# Nanobody recognition of an 8-oxo-dGTP diphosphatase

The target is 8-oxo-dGTP diphosphatase from Verrucomicrobiota.

Target sequence: MLEVVCALILREESVLLCQRADGKHLAGQWEFPGGKVEQGEESPAALRREIEEELACLIDVVEEPVLPPVLHVYPDLSIRLQGFQSRLVESSPEPRALEHAAIEWVPRAQVMDFSLAGADRRLWQAVKDVVNG

Starting nanobody, numbered sequentially along the chain: QVQLQESGGGLVQPGGSLRLSCAASGFTVSSYDMSWVRQAPGEGREWVSSISGGGGRTFYAKSVKGRFTIARDNVKNTLYLLMDSLKSDDTAVYYCAKIDYEEITDSYSWGQGTQVTVSS

This is the structural model for those sequences.
């Protein structure tokens, strides 16, 4: 089972969505940014590292994950997607799309209007009413 | 049975325009996220544009933004791609795709494609 974490990066009434890079995802799907948790790494630390690498920004991560997790099954691998409520730290630069095709601050009411990856869509539907905003 | 049939491709000069159509059967186009994807000779498939189910929010690849318009006609159950200011780099087979979000994995249904050739 591969542990994958993502950040629900909140700013006022918006959350940050990132578009998966061209050539890898045929539907131009959007996702919450994140990545794999490395062996021996705590999930909040993994998330801070991944967000800095992908978006050149710094986040505070709420230590308790947002429940429930979402399971993904591939032929060779199973993935558990866990979301974490996050915010930019006050000193953070503005996020930049270093690895994604695009990024956008999306009002909560409009998140479901995006072509989200299936796991991210299910995650948001389950947690949208419990995250602070 | 889900079926998608693309049409409207052809030979056009640089700067020209085309409208691609994707006739759908077996499902309601406005209820699903729909995409246009293209494949140039010797290359992988490249996402071009999407329209979300329900509210119809549209999205475009950077390479086509401002030149292409995705649209749908719910009466005819048909997806369109209006292509303007065509360039040689737009030469490709264009496919229509239906996205079905499953609980664990996503799935796609594809049409057979329509050839667009931009040549002087």
């Amino acid at each position: 089972m591969l542990e994958v974490v993502c950040a629900l990066i909140l700013r006022e009434e918006s959350v940050l969505l990132c578009q998966r890079a061209d050539g890898k995802h045929l539907a131009g799907q959007w996702e919450f940014p994140g990545g794999k948790v490395e062996q021996g790494e705590e999930s909040p630390a993994a998330l801070r590292r991944e967000i800095e690498e992908e978006l050149a920004c710094l986040i505070d991560v709420v230590e308790e994950p947002v429940l429930p997790p979402v399971l993904h099954v591939y032929p060779d691998l199973s993935i558990r997607l866990q979301g974490f409520q996050s915010r930019l730290v006050e000193s953070s630069p503005e996020p930049r799309a270093l690895e994604h095709a695009a990024i956008e601050w999306v009002p909560r009411a409009q998140v479901m209007d995006f072509s989200l990856a299936g796991a991210d869509r299910r995650l948001w539907q389950a947690v949208k009413d419990v995250v602070n905003g | 049975q889900v079926q998608l049939q693309e049409s409207g491709g052809g030979l056009v000069q640089p700067g020209g325009s085309l409208r691609l159509s994707c006739a759908a059967s077996g499902f309601t186009v406005s209820s699903y996220d729909m995409s246009w994807v293209r494949q140039a000779p010797g290359e992988g498939r490249e996402w071009v544009s999407s329209i979300s189910g329900g509210g119809g929010r549209t999205f475009y690849a950077k390479s086509v933004k401002g030149r292409f318009t995705i649209a749908r006609d719910n009466v005819k159950n048909t997806l369109y791609l209006l292509m303007d200011s065509l360039k040689s780099d737009d030469t490709a087979v264009y496919y229509c795709a239906k996205i079905d979000y499953e609980e664990i994995t996503d799935s796609y249904s594809w049409g057979q494609g329509t050839q667009v050739t931009v040549s002087s």

All structures and outcomes here come from computational prediction, and none has been measured in an experiment.

## Trial 1: D106->K

The edit reverses a charge in the binder's CDR3 loop, where D106 hydrogen-bonds to target Q29 and to the backbone of target G118. It is predicted to weaken binding, and the starting design remains the parent, the design on which the next trial builds. The variant cannot be placed reliably on the target. Lysine's ammonium group cannot accept hydrogen bonds as a carboxylate does, which may account for the loss.

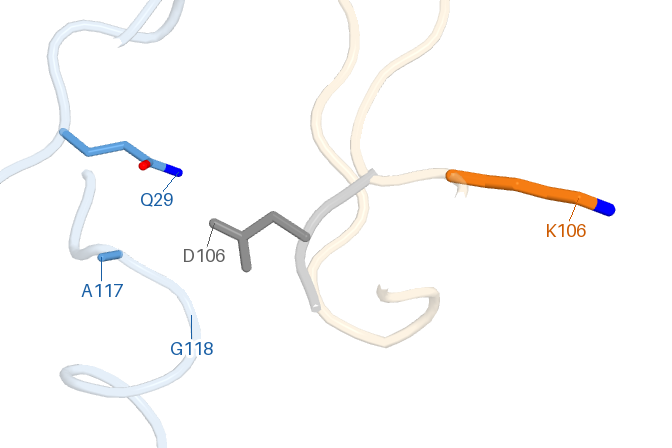
D106->K, with the old side chain in gray, the new one in orange, and target Q29, A117 and G118 in blue. Throughout, dashed lines are the polar contacts of just the one model drawn; some don't hold up in repeat predictions, and the text doesn't count them.

## Trial 2: Y101->K

In CDR3, Y101 hydrogen-bonds to the backbone of target L116 and rests against target G118 and R121. With lysine in its place, predicted affinity increases, and this variant becomes the parent.

K101 keeps the L116 bond and the G118 contact, leaves R121 and adds a hydrogen bond to target Q29. Elsewhere, binder Y108 comes to lie on target L26 as binder V37 and R45 leave it, and binder S50 loses its bond to the backbone of target A27. A flexible donor probably suits this polar site, although the wider rearrangement may also contribute.

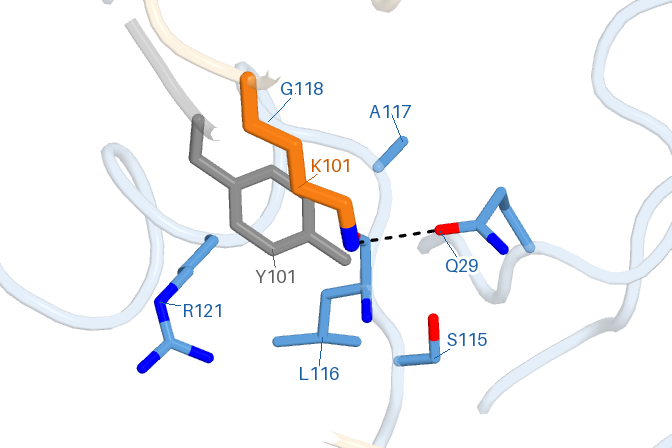
Y101->K beside target Q29, S115, L116, G118 and R121.

## Trial 3: S52->H/E103->K/I104->Y

In CDR2, S52 hydrogen-bonds to the backbone of target D113. In CDR3, the backbone of E103 bonds to target R122, while I104 only grazes target L71, H72 and R122. Together the edits are predicted to destabilize the complex greatly, and none is kept. No dependable binding geometry emerges. Lysine may be repelled by R122, and histidine may be too large for the serine site, but these effects cannot be separated.

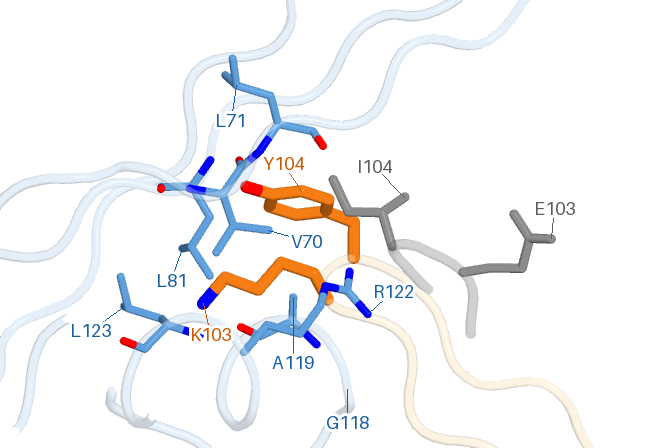
I104->Y and E103->K near target V70, L71, L81 and R122.

## Trial 4: S52->E/S107->G/Y108->W

Binder S52 bonds to the backbone of target D113. In CDR3, S107 has no consistent partner, and Y108 lies against target L26. Predicted affinity decreases sharply, so the parent stands. The new contacts are uncertain. An acid beside D113, a looser loop at the glycine and a bulkier ring on L26 are all possible causes.

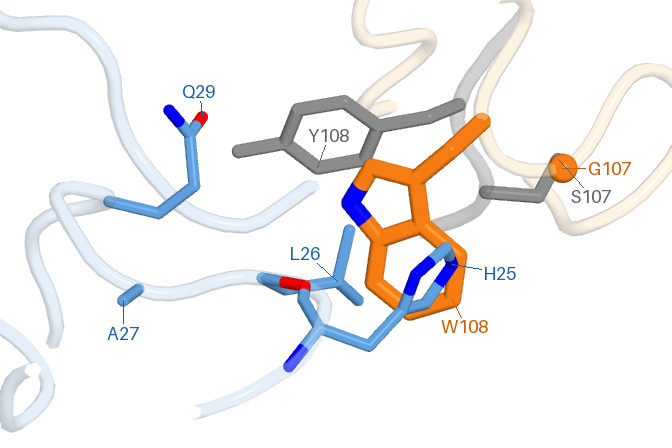
Y108->W and S107->G with target H25, L26, A27 and Q29.

## Trial 5: E103->D

This edit shortens an acidic CDR3 side chain by one methylene, at a residue whose backbone hydrogen-bonds to target R122. It is predicted to weaken binding, and the parent is unchanged. D103 makes the same backbone bond, so the contacts do not explain the difference.

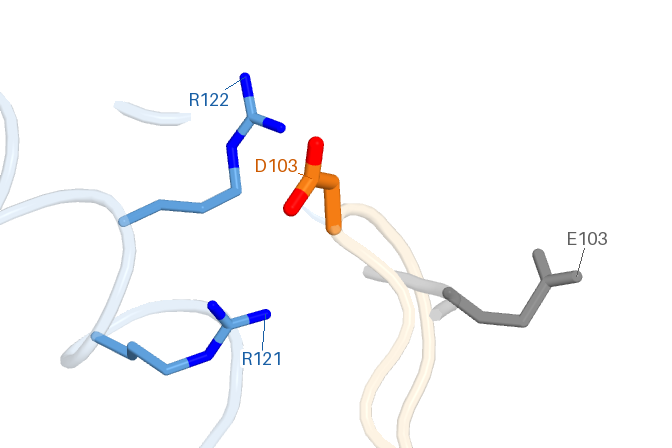
E103->D next to target R121 and R122.

## Trial 6: I104->N/S107->R/Y108->R

All three edits fall in CDR3. I104 brushes target L71, H72 and R122, S107 makes no lasting contact, and Y108 covers target L26. The combination is predicted to weaken binding substantially and is dropped. With the variant's position unresolved, one can only infer that trading nonpolar surface for polar groups, or adding two positive charges, suits this loop poorly.

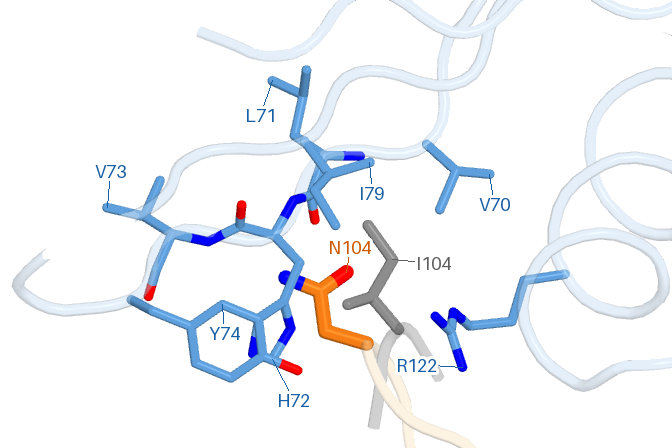
I104->N with target V70, H72, Y74, I79 and R122.

## Trial 7: R57->Y/I99->V/Y108->F

R57 in CDR2 forms a salt bridge with target E104, hydrogen-bonds to target Q110 and leans on target D113 and F114. In CDR3, I99 makes only glancing contact with target Q29 and S115, and Y108 touches target L26. The complex is predicted to be strongly destabilized, and the parent is retained. The prediction does not settle on a bound arrangement. Loss of the salt bridge is a natural suspect, since the other edits are conservative, but it is not tested alone.

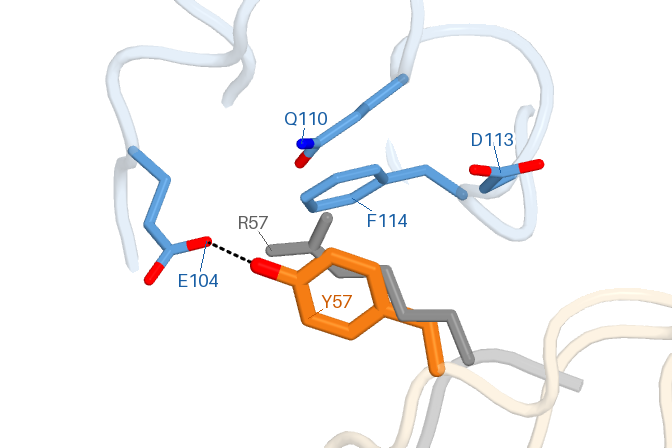
R57->Y among target E104, Q110, D113 and F114.

## Trial 8: K101->R/E103->D/I104->F

In the parent's CDR3, K101 bonds to target Q29 and the L116 backbone and touches G118. Binder E103 bonds through its backbone to target R122, and binder I104 skims target L71, H72 and R122. Predicted affinity increases greatly, and all three edits pass into the new parent.

R101 retains the lysine's contacts, adds a hydrogen bond to target S115 and lies along target A117. D103 sits against target H72 and R122, making a hydrogen bond to the first and a salt bridge with the second, while its backbone bonds to that of target A119. F104 nestles among target V70, H72, Y74, I79, L81 and A119, and its backbone bonds to Y74. Binder S50 also gains a hydrogen bond to target Q29, and binder F59 and T105 gain contacts with target S115 and Y74, respectively.

The phenyl ring plausibly fills a largely hydrophobic pocket while arginine and aspartate secure the polar groups nearby. No single edit can take the credit. Because E103->D alone lowers predicted affinity in trial 5, its effect may depend on its neighbours.

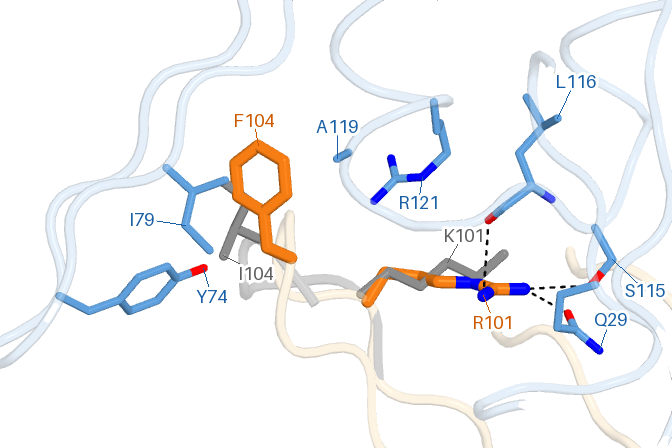
K101->R and I104->F with target Q29, Y74, I79, S115, L116 and A119.

## Trial 9: D103->Y

Tyrosine replaces the CDR3 aspartate that pairs with target R122 and hydrogen-bonds to target H72 and the A119 backbone. The edit is predicted to destabilize the complex severely and is discarded. Its contacts cannot be assigned with confidence. A neutral ring cannot form the salt bridge and may crowd the site, which suggests that this parent relies on a compact acid here.

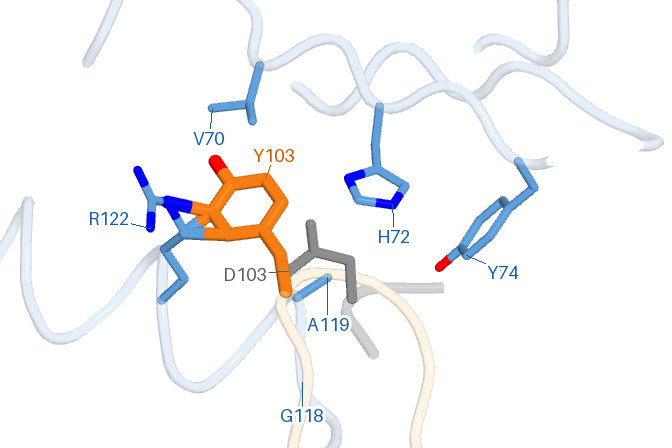
D103->Y beside target H72, Y74, A119 and R122.

## Trial 10: F59->Y

The edit adds a hydroxyl to the CDR2 ring that sits against target W30, F114 and S115. A large decrease in predicted affinity follows, and F59 stays. No trustworthy structure shows why. The hydroxyl may lack room, or may be buried without a hydrogen-bonding partner to repay the loss of water.

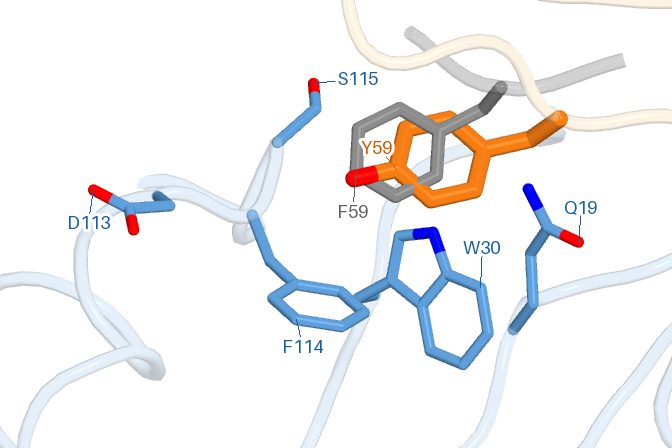
F59->Y near target Q19, W30, F114 and S115.

## Trial 11: R101->Y/D103->K/F104->I

Two CDR3 positions return to their starting residues, and a third reverses its charge. In the parent, R101 bonds to target Q29, S115 and L116, D103 pairs with target R122, and F104 occupies the pocket around target I79. These edits are predicted to weaken binding greatly and are not carried forward. The binding mode is unclear. Probable costs include fewer hydrogen bonds, a less well filled pocket and a positive charge facing R122.

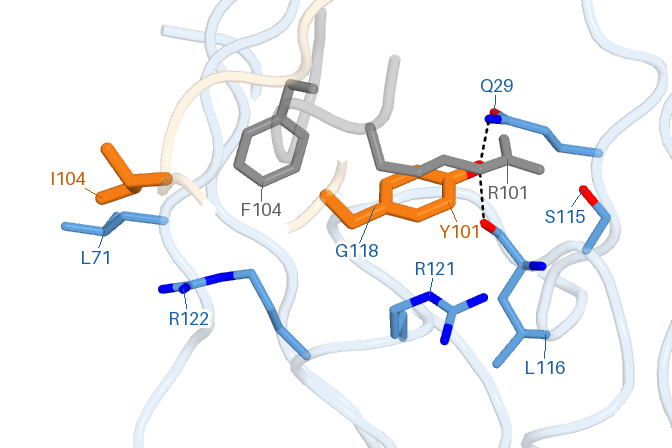
R101->Y and F104->I with target Q29, L71, S115, L116 and R122.

## Trial 12: R57->M/R101->K/D106->M

Binder R57 pairs with target E104 and touches F114, while binder R101 bonds to target Q29, S115 and L116. Binder D106 contacts target L26 and bonds to the G118 backbone and, through its own backbone, to target H25. Predicted affinity decreases steeply, leaving the parent in place. The variant has no well-defined position on the target. Lysine at 101 is favorable relative to tyrosine in trial 2, so the loss of charged groups at 57 and 106 may matter more, although any of the three edits could contribute.

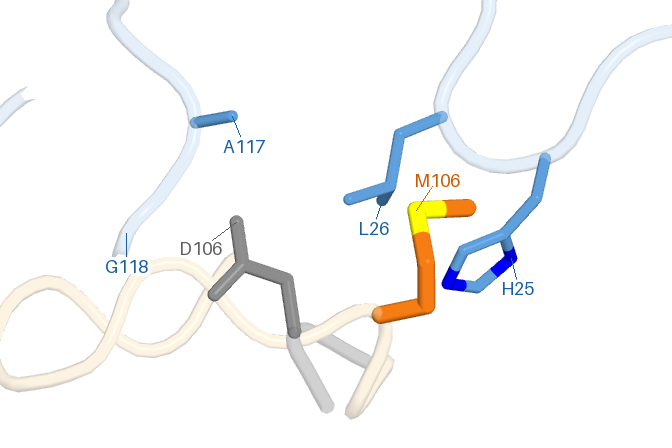
D106->M beside target H25, L26, A117 and G118.

## Trial 13: F104->V

A small branched side chain replaces the CDR3 ring surrounded by target V70, H72, Y74, I79, L81 and A119. This is predicted to destabilize the complex markedly, and the parent keeps F104. Where valine would sit is uncertain, but it is probably too short to span the pocket. Hydrophobic character alone seems insufficient.

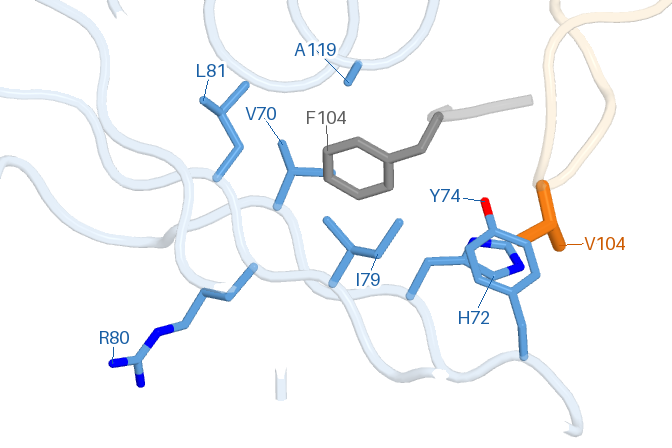
F104->V among target V70, H72, Y74, I79, L81 and A119.

## Trial 14: D33->L

In CDR1, D33 touches target S115 and hydrogen-bonds to it. Leucine is predicted to weaken binding considerably and is not adopted. The modelled complex is too uncertain to give new contacts. Leucine branches much as aspartate does, but its side chain cannot hydrogen-bond, so it may leave S115 short of a polar partner.

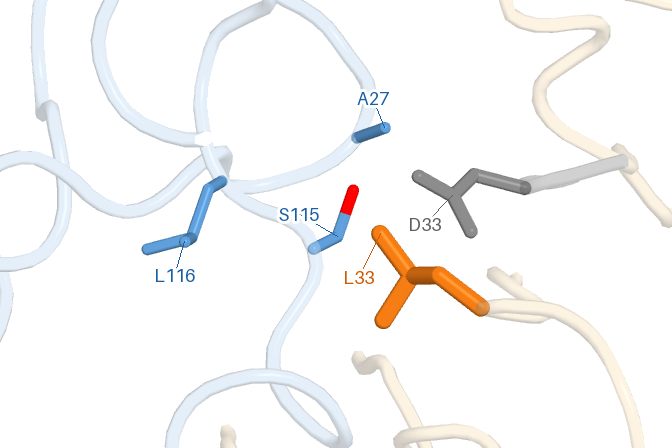
D33->L next to target A27, S115 and L116.

## Trial 15: F104->P

Proline replaces the CDR3 residue whose ring fills the pocket and whose backbone bonds to target Y74. Predicted affinity decreases by a wide margin, and the parent is unchanged. Although no reliable geometry is available, proline has little reach, lacks a backbone NH and constrains the loop. As with valine, loss of the aromatic ring may be explanation enough.

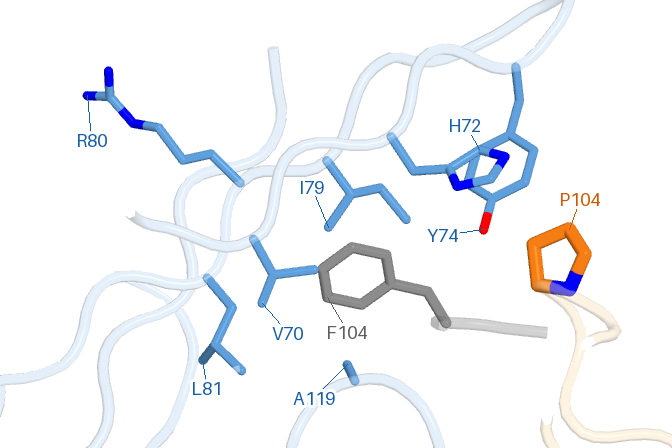
F104->P with target V70, H72, Y74, I79, L81 and A119.

## The resulting design and the target's preferences

The best design overall is that of trial 8. It differs from the starting nanobody by Y101->R/E103->D/I104->F and is predicted to bind much more strongly, although its modelled interface carries only moderate confidence.

Final sequence: QVQLQESGGGLVQPGGSLRLSCAASGFTVSSYDMSWVRQAPGEGREWVSSISGGGGRTFYAKSVKGRFTIARDNVKNTLYLLMDSLKSDDTAVYYCAKIDREDFTDSYSWGQGTQVTVSS

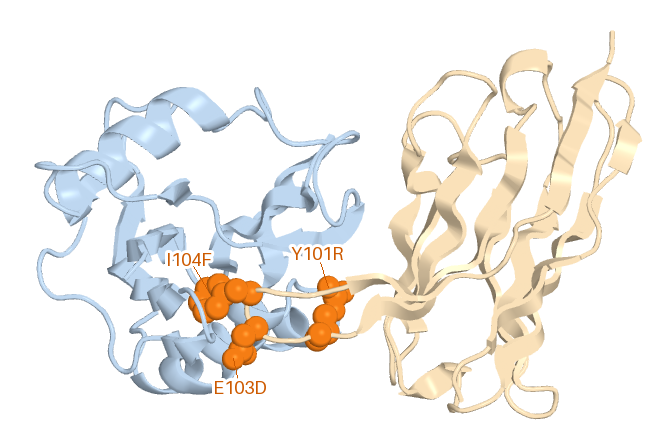
The whole final complex, with the target in pale blue, the binder in pale orange, and the side chains of Y101->R/E103->D/I104->F as orange spheres.

The predictions favor a CDR3 that combines three features. Position 101 takes a long hydrogen-bond donor, arginine in the best design, to reach target Q29, S115 and the L116 backbone. Position 104 takes phenylalanine for the pocket lined by target V70, Y74, I79 and L81. Position 103 takes aspartate for target H72 and R122, a preference seen only alongside the other two.

Around this core, the predictions favor keeping binder D106 against target G118, binder D33 against target S115, and the plain phenyl ring of binder F59 against target W30 and F114. Binder R57, which pairs with target E104, also appears worth keeping, as do binder S52 and Y108, though these are changed only in combinations.

The changes to avoid, by the same predictions, are small residues at binder position 104, a hydroxyl on the ring at 59, and positive or bulky uncharged side chains in place of the interface aspartates.